Shaping a nanobody against an EthD domain-containing protein

The surface this nanobody covers is a patchwork of helix, loop and strand on an EthD domain-containing protein from Pseudomonadota. Much of it consists of small or nonpolar side chains, with exposed backbone available for hydrogen bonds and a few charged residues alongside.

The target sequence is: MATLIVSYPVSEGATFDRDYYLSRHIPLAQSAWGQFGLQAAEVLFPAAGQQPLAAMVIMRFADQANIDDALASPGTAEVVADVTNFTNLAPVIFRAND

The starting nanobody is: EVQLVESGGGLVKPGGSLRLSCAASGFTFRFWSMAWFRQAPGKEREFVSAISNAGDTEYVDSVKGRFTISRDNAKNSLYLQMNSLRAEDTAVYYCAAGVLGSIEDDLYLYWGQGTLVTVSS

Folding the sequences together gives this model.
Amino acid sequence: MATLIVSYPVSEGATFDRDYYLSRHIPLAQSAWGQFGLQAAEVLFPAAGQQPLAAMVIMRFADQANIDDALASPGTAEVVADVTNFTNLAPVIFRAND
Amino acid sequence: EVQLVESGGGLVKPGGSLRLSCAASGFTFRFWSMAWFRQAPGKEREFVSAISNAGDTEYVDSVKGRFTISRDNAKNSLYLQMNSLRAEDTAVYYCAAGVLGSIEDDLYLYWGQGTLVTVSS
């Protein structure tokens, strides 16, 4: 099992459309990466106040090679291009073993 | 259409310097990790340096202390300052873009056509 975390660190003037992220962006990512063994996606938003992240998603893959194949696939360009439709923040990627 | 266009290559004597540039268009440059690779005649393409979208850098050991990677997100540009050049630095230098920086060239989605650097007496 391998984990990919995508987070959106807050910077000055940050905007983040949570409804678009959940209803459009996450389904786009699931469609683009499902063929590479994406098994689960859990979205987290900050509970209250000013926090370091505007959002994060925890994505579970079968192994690290699946993450590599997903990130290198042509569909990833479409996923990254969609980011400006919901936020002005730059995504940060963290790959974890579990 | 995504384009990566390298420039700044040329002929330089050993010990000299060059600055390579890569102009990017057709994608949101500030979201991508960027890298330089090089390919000498008769050799496989090899990793030179990478810079993440957050500005974290990595270098192959043979260029540490001599080469500096940088990026200017406002100008959609990637740079490689090459100092103390040696004959073994002779290669075509390629600009590459990927979501995650890596020494592995198969993790990069977009590539430029390259700029030739020749280090010779």

Residues are numbered sequentially along each chain, without an antibody numbering scheme. Every structure here is predicted, and every verdict on binding is computed from those models rather than measured.

At the start, the binder's CDR1 loop lays F31 and W32 against the target around V80, while binder R30 hydrogen-bonds to the backbone of target N88. From CDR2, N53 bonds to the backbone of target P91. CDR3 contributes the nonpolar V99, L100, L107 and L109. Each variant makes one mutation in the baseline, meaning the best design so far.

Changing L to E at position 100 ranks far worse than the starting design. The leucine rests against target L71, I93 and R95, whereas the glutamate variant has no reliably predicted pose. Putting a charge beside nonpolar side chains may cost more than the nearby arginine repays in this design, though there are no new contacts to confirm it.

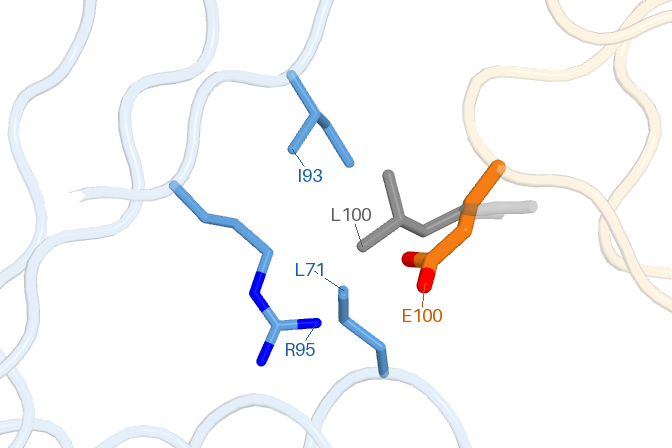
L to E at binder position 100, with the old side chain in gray, the new one in orange, and target L71, I93 and R95 in blue. Dashes in these pictures mark polar contacts in a single prediction; a bond that most other predictions lack is treated as absent in the text.

W to S at position 32 is predicted to weaken binding greatly. Tryptophan spreads its broad ring over A77 and V80 on a target helix, and with serine the nanobody cannot be placed with confidence. A small polar side chain probably leaves that nonpolar surface uncovered.

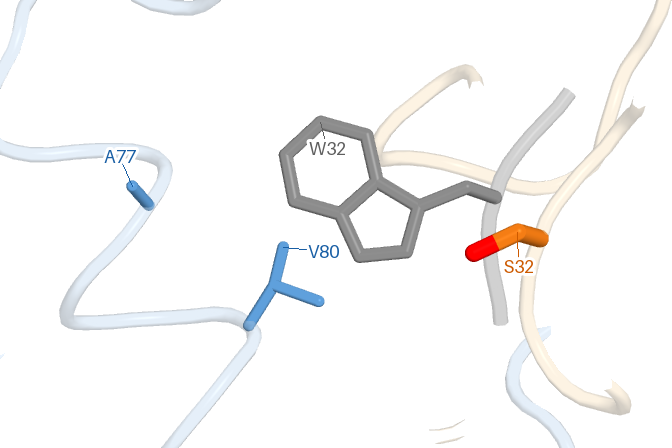
W to S at binder position 32, beside target A77 and V80.

Next door, F to V at position 31 underperforms badly in silico. The phenylalanine sits among target V80, V83, T84, A90 and P91, where helix and loop come together. The valine variant yields no dependable model of the complex. Valine is hydrophobic too, but it is likely too short to span this space.

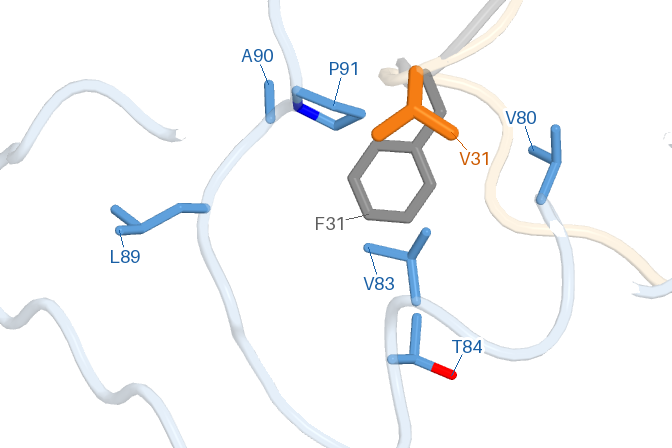
F to V at binder position 31, among target V80, V83, T84, L89, A90 and P91.

The variant with F to L at position 31 also ranks far worse. Leucine reaches further than valine, yet the binding pose is again uncertain. This suggests that the site between target V80 and P91 favors the size and flat face of an aromatic ring.

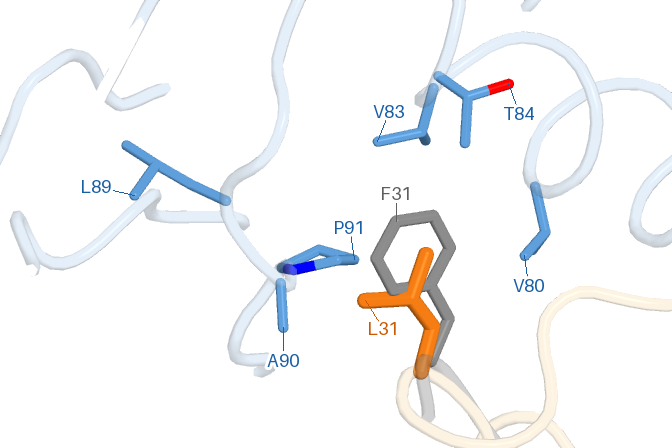
F to L at binder position 31, overlaid on the baseline pose near target V80, V83, A90 and P91.

With W to L at position 32, the ranking is about the same. Leucine keeps the contact with target V80 and gives up A77. CDR3 contacts shift as well: binder V99 trades target T76 for L71, and binder L109 picks up T76. Given the serine result, position 32 seems to need some nonpolar bulk, though not necessarily a ring. The starting design remains the baseline.

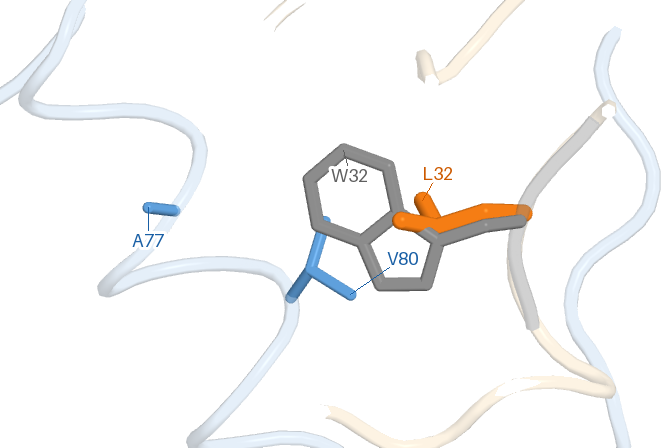
W to L at binder position 32, with target A77 and V80.

Mutating F to M at position 31 is predicted to destabilize the complex severely. No trustworthy pose replaces the one in which the ring lies between the target's helix and loop. Methionine is long and adaptable, so this result adds to the impression that shape matters here as well as hydrophobicity.

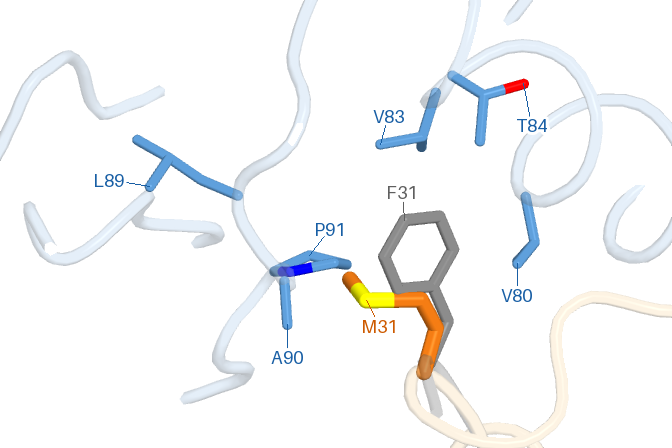
F to M at binder position 31, overlaid on the baseline pose near target V80, V83, A90 and P91.

In CDR3, V to L at position 99 underperforms the baseline in silico. Valine touches target T76 and I93, and leucine keeps both while also reaching V80. The contacts alone do not explain the decline, although the larger side chain might fit only with some strain. Valine stays.

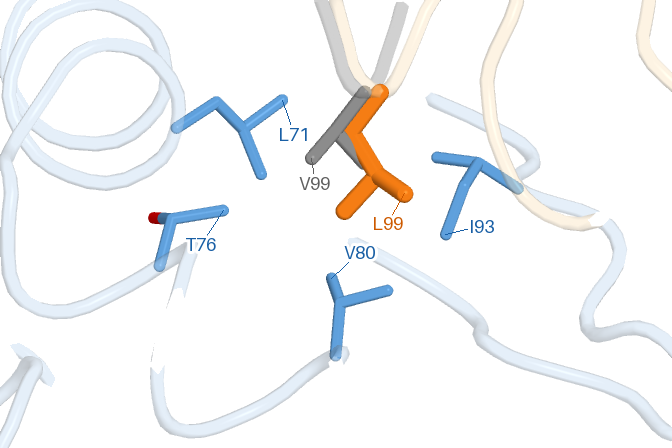
V to L at binder position 99, among target L71, T76, V80 and I93.

L to N at position 107 leaves predicted binding essentially unchanged. Leucine lies against target D68, while asparagine only grazes D68 and A72, and binder L109 gains a contact with target S73. A leucine beside a charged aspartate may contribute little in the first place. The mutation is not carried forward.

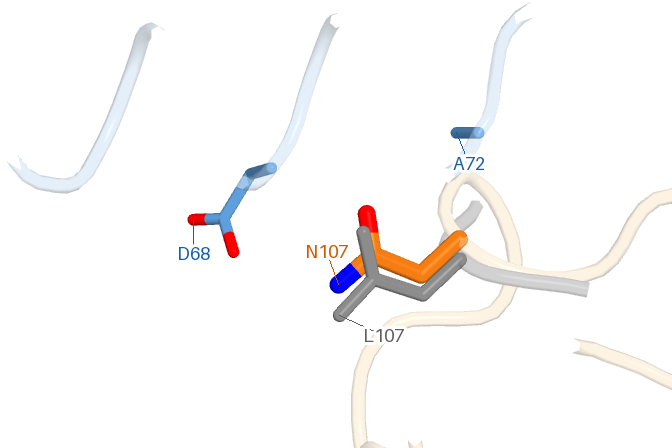
L to N at binder position 107, near target D68 and A72.

Changing L to H at position 109 is predicted to strengthen binding. Leucine simply rests on target A72. Histidine keeps that contact and adds hydrogen bonds to the backbone of target L71 and S73, while binder V99 loses touch with target I93. The histidine ring can both cover a small side chain and offer nitrogens to exposed backbone, which plausibly accounts for the gain. This variant becomes the baseline.

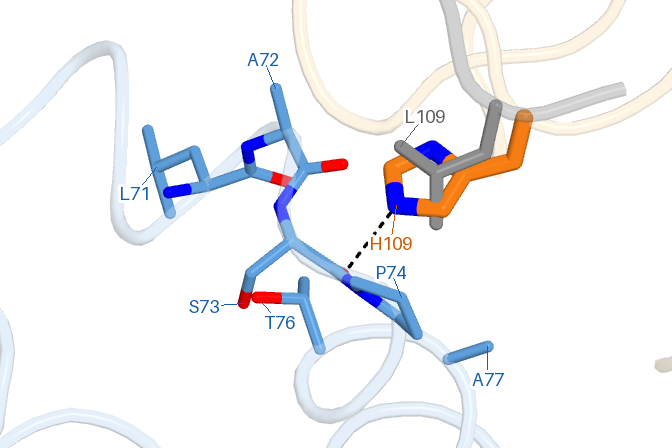
L to H at binder position 109, with target L71, A72, S73, P74, T76 and A77.

F to K at position 31 ranks far below the new baseline. Where phenylalanine nestles against target V80, V83 and their neighbors, lysine gives no convincing pose. It removes the ring and brings a charge to a largely nonpolar site, and either change could be costly.

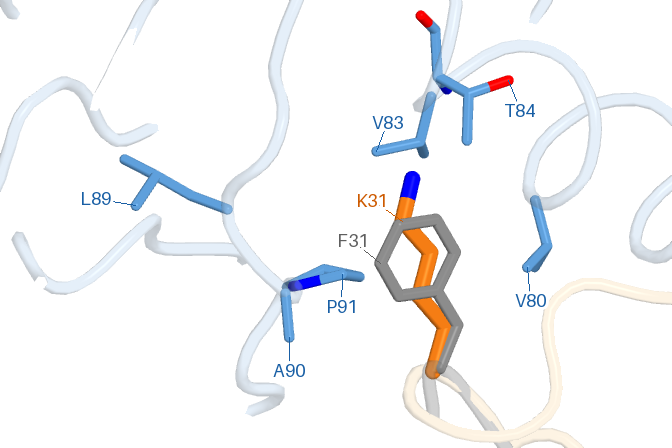
F to K at binder position 31, overlaid on the baseline pose near target V80, V83, A90 and P91.

L to E at position 100, now made with H109 present, outperforms the baseline in silico. Glutamate gives up leucine's contact with target I93, but still lies against L71 and R95 and forms a salt bridge with the arginine. Meanwhile, binder V99 regains target I93 and binder H109 reaches target T76.

The same mutation ranks far worse in the starting design, and the two backgrounds differ only at position 109. One reading is that the histidine's hydrogen bonds hold CDR3 where the charge pair can pay off. A verdict on a mutation can depend on the sequence around it. The baseline now carries both E100 and H109.

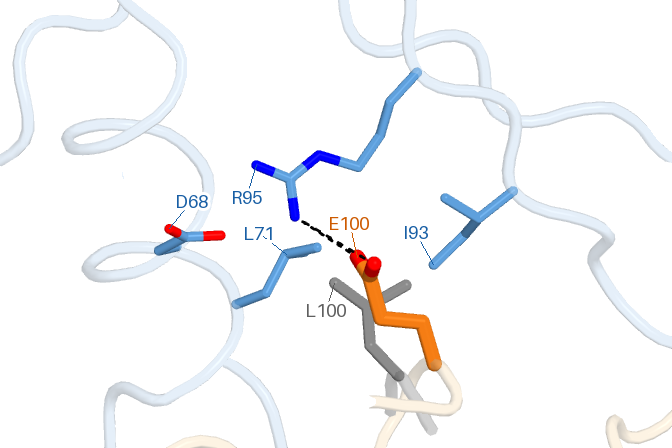
L to E at binder position 100, with target D68, L71, I93 and R95.

On this baseline, L to N at position 107 again ranks about level. The leucine's contact with target D68 gives way to a faint brush with A72. Similar results in both backgrounds suggest that little depends on this side chain, and L107 is retained.

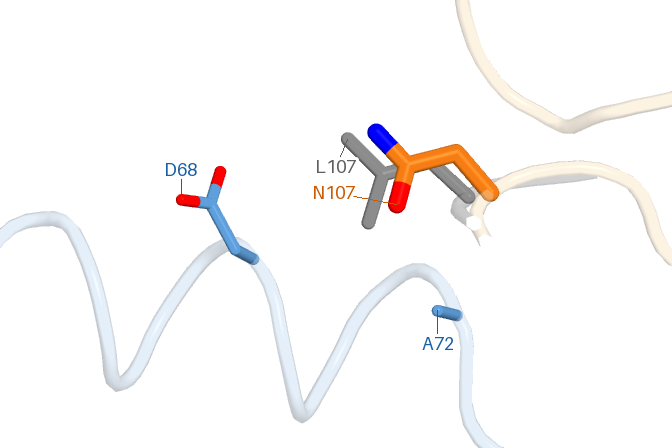
L to N at binder position 107, beside target D68 and A72.

Repeating V to L at position 99 is predicted to weaken binding. As before, leucine adds target V80 to the valine's contacts with T76 and I93. The preference for valine thus survives the changes elsewhere in CDR3, and touching more of the target does not guarantee a better fit.

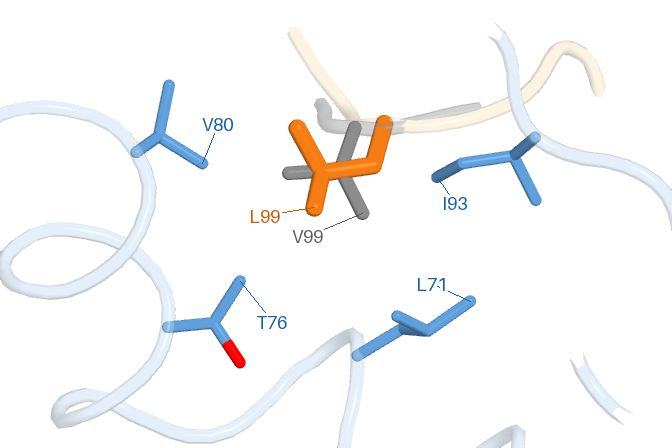
V to L at binder position 99, with target L71, T76, V80 and I93.

The variant with H to P at position 109 underperforms by a wide margin in silico. Histidine bonds to the backbone of target L71 and S73 and leans on A72 and T76, whereas the proline variant has no well-defined placement. Proline's side chain cannot make those bonds, and its constrained backbone may also distort CDR3.

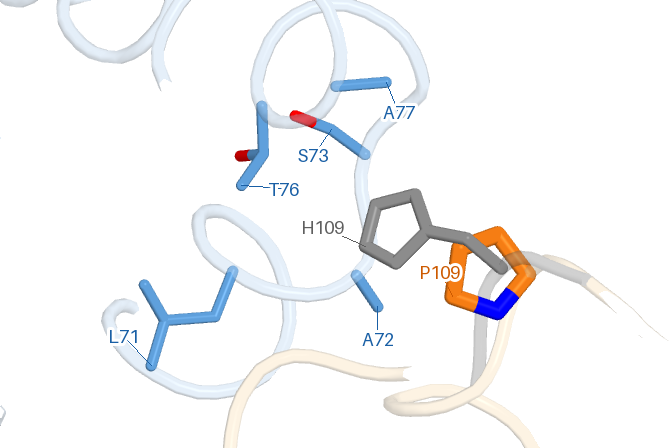
H to P at binder position 109, overlaid on the baseline pose near target L71, A72, S73, T76 and A77.

H to T at position 109 ranks worse than the baseline. Threonine only skims target L71 and A72, and the backbone hydrogen bonds are gone. It has a hydroxyl to offer, but is probably too short to deliver it where the histidine ring reaches. H109 stays.

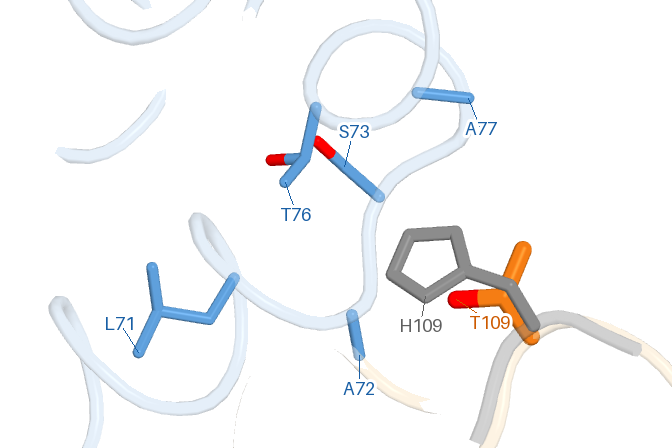
H to T at binder position 109, with target L71, A72, S73, T76 and A77.

In CDR2, N to S at position 53 is predicted to destabilize the complex substantially. Asparagine hydrogen-bonds to the backbone of target P91, while serine makes no consistent contact. Binder E100 also loses its contact with target L71. The shorter side chain likely cannot bridge the gap, and the change in CDR3 hints that this bond helps seat the whole nanobody.

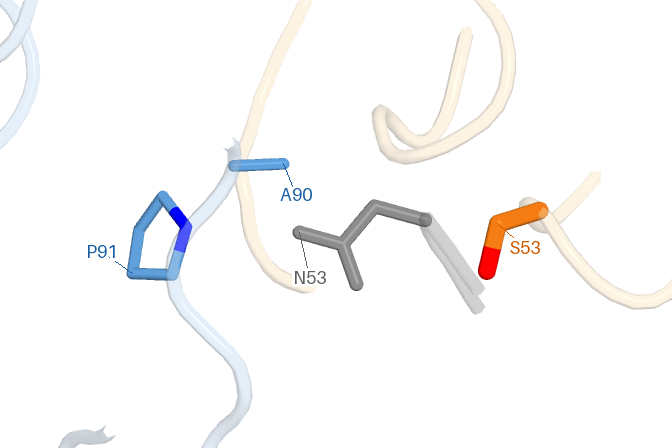
N to S at binder position 53, near target A90 and P91.

Mutating Y to R at position 110 ranks far worse. The tyrosine makes only glancing contact with target A77, yet with arginine the pose becomes unreliable. So light a contact does not explain so large an effect. The tyrosine may support the binder's own loop structure, or a charge may be poorly tolerated there.

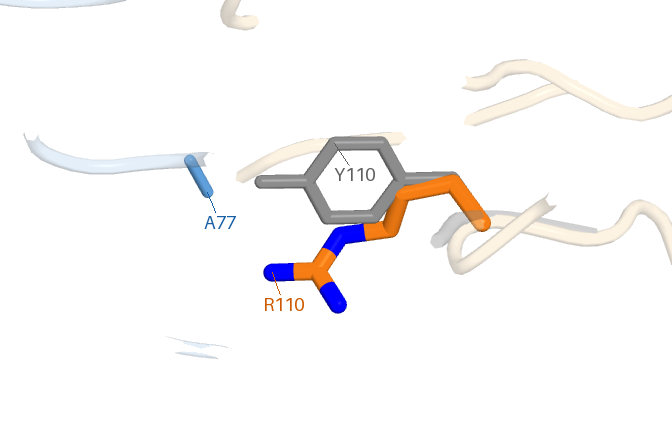
Y to R at binder position 110, overlaid on the baseline pose beside target A77.

D to R at position 106 is predicted to stabilize the complex. Aspartate hardly reaches target A72, whereas arginine forms a salt bridge with target D69, and binder L107 now settles against A72. With D68 and D69 side by side, this part of the target is acidic, so a long positive side chain plausibly suits it better than a short negative one. R106 joins the baseline.

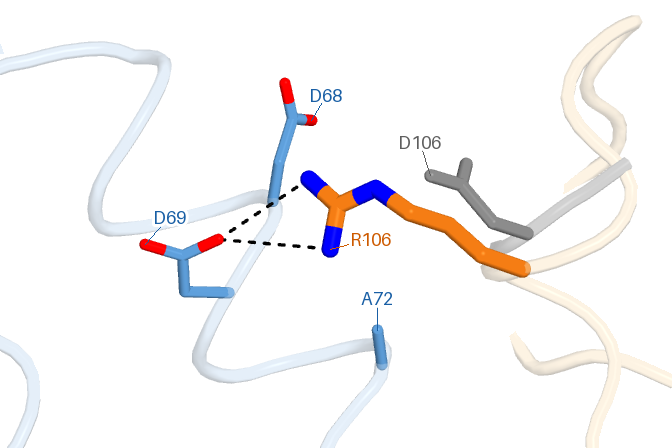
D to R at binder position 106, with target D68, D69 and A72.

W to P at position 32 underperforms heavily in silico. Tryptophan covers target A77 and V80, and no credible pose emerges with proline. It offers less reach than either tryptophan or leucine, and it may bend CDR1 enough to dislodge the neighboring F31. W32 is kept.

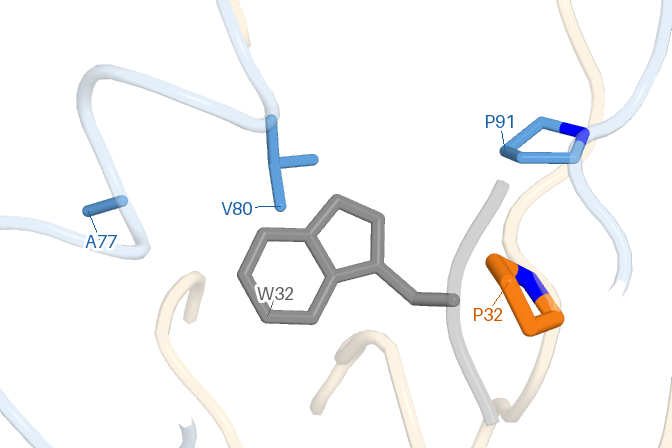
W to P at binder position 32, near target A77, V80 and P91.

The best design overall carries L to H at position 109, L to E at position 100 and D to R at position 106, all in CDR3. It ranks far better than the starting nanobody, and its interface is predicted with confidence.

Its sequence is: EVQLVESGGGLVKPGGSLRLSCAASGFTFRFWSMAWFRQAPGKEREFVSAISNAGDTEYVDSVKGRFTISRDNAKNSLYLQMNSLRAEDTAVYYCAAGVEGSIEDRLYHYWGQGTLVTVSS

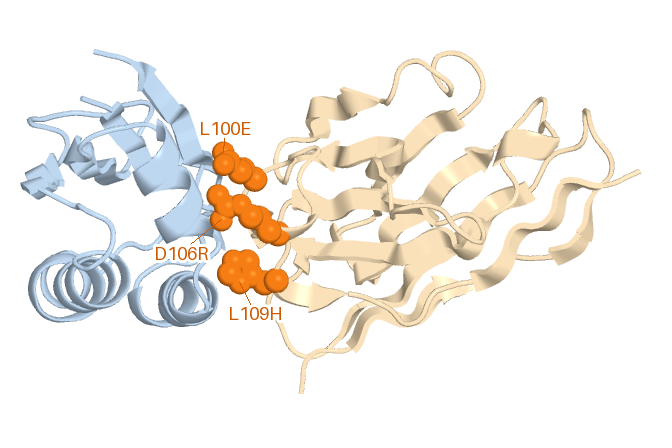
The whole final complex, with the target in pale blue, the binder in pale orange and the side chains that differ from the start as orange spheres.

Against this target, the predictions favor a hydrophobic anchor in CDR1. Binder F31 lies among target V80, V83, T84, L89, A90 and P91 in the final model, and valine, leucine, methionine and lysine all rank far worse in its place. Binder position 32 is more forgiving, accepting tryptophan or leucine over target V80 but neither serine nor proline. In CDR3, position 99 fares better with compact valine than with leucine against target T76 and I93.

They also favor polar side chains long enough to reach the target's backbone. Binder N53 bonds to target P91, and binder H109 bonds to target L71 while covering A72 and T76, although its earlier bond to S73 is absent from the final model. Binder R30 bonds to target N88 and binder T28 rests on target T84, but no variant tests their importance.

Charge is favored where it finds a partner: binder R106 with target D69, and binder E100 with target R95. The glutamate sits close to the like charge of target D68, and its predicted benefit appears only with H109 in place. Binder position 107 does about equally well with leucine or asparagine. The models argue against shortening the binder's hydrogen-bonding side chains at 53 and 109, putting proline at 32 or 109, swapping Y110 for arginine, and giving up the aromatic ring at 31.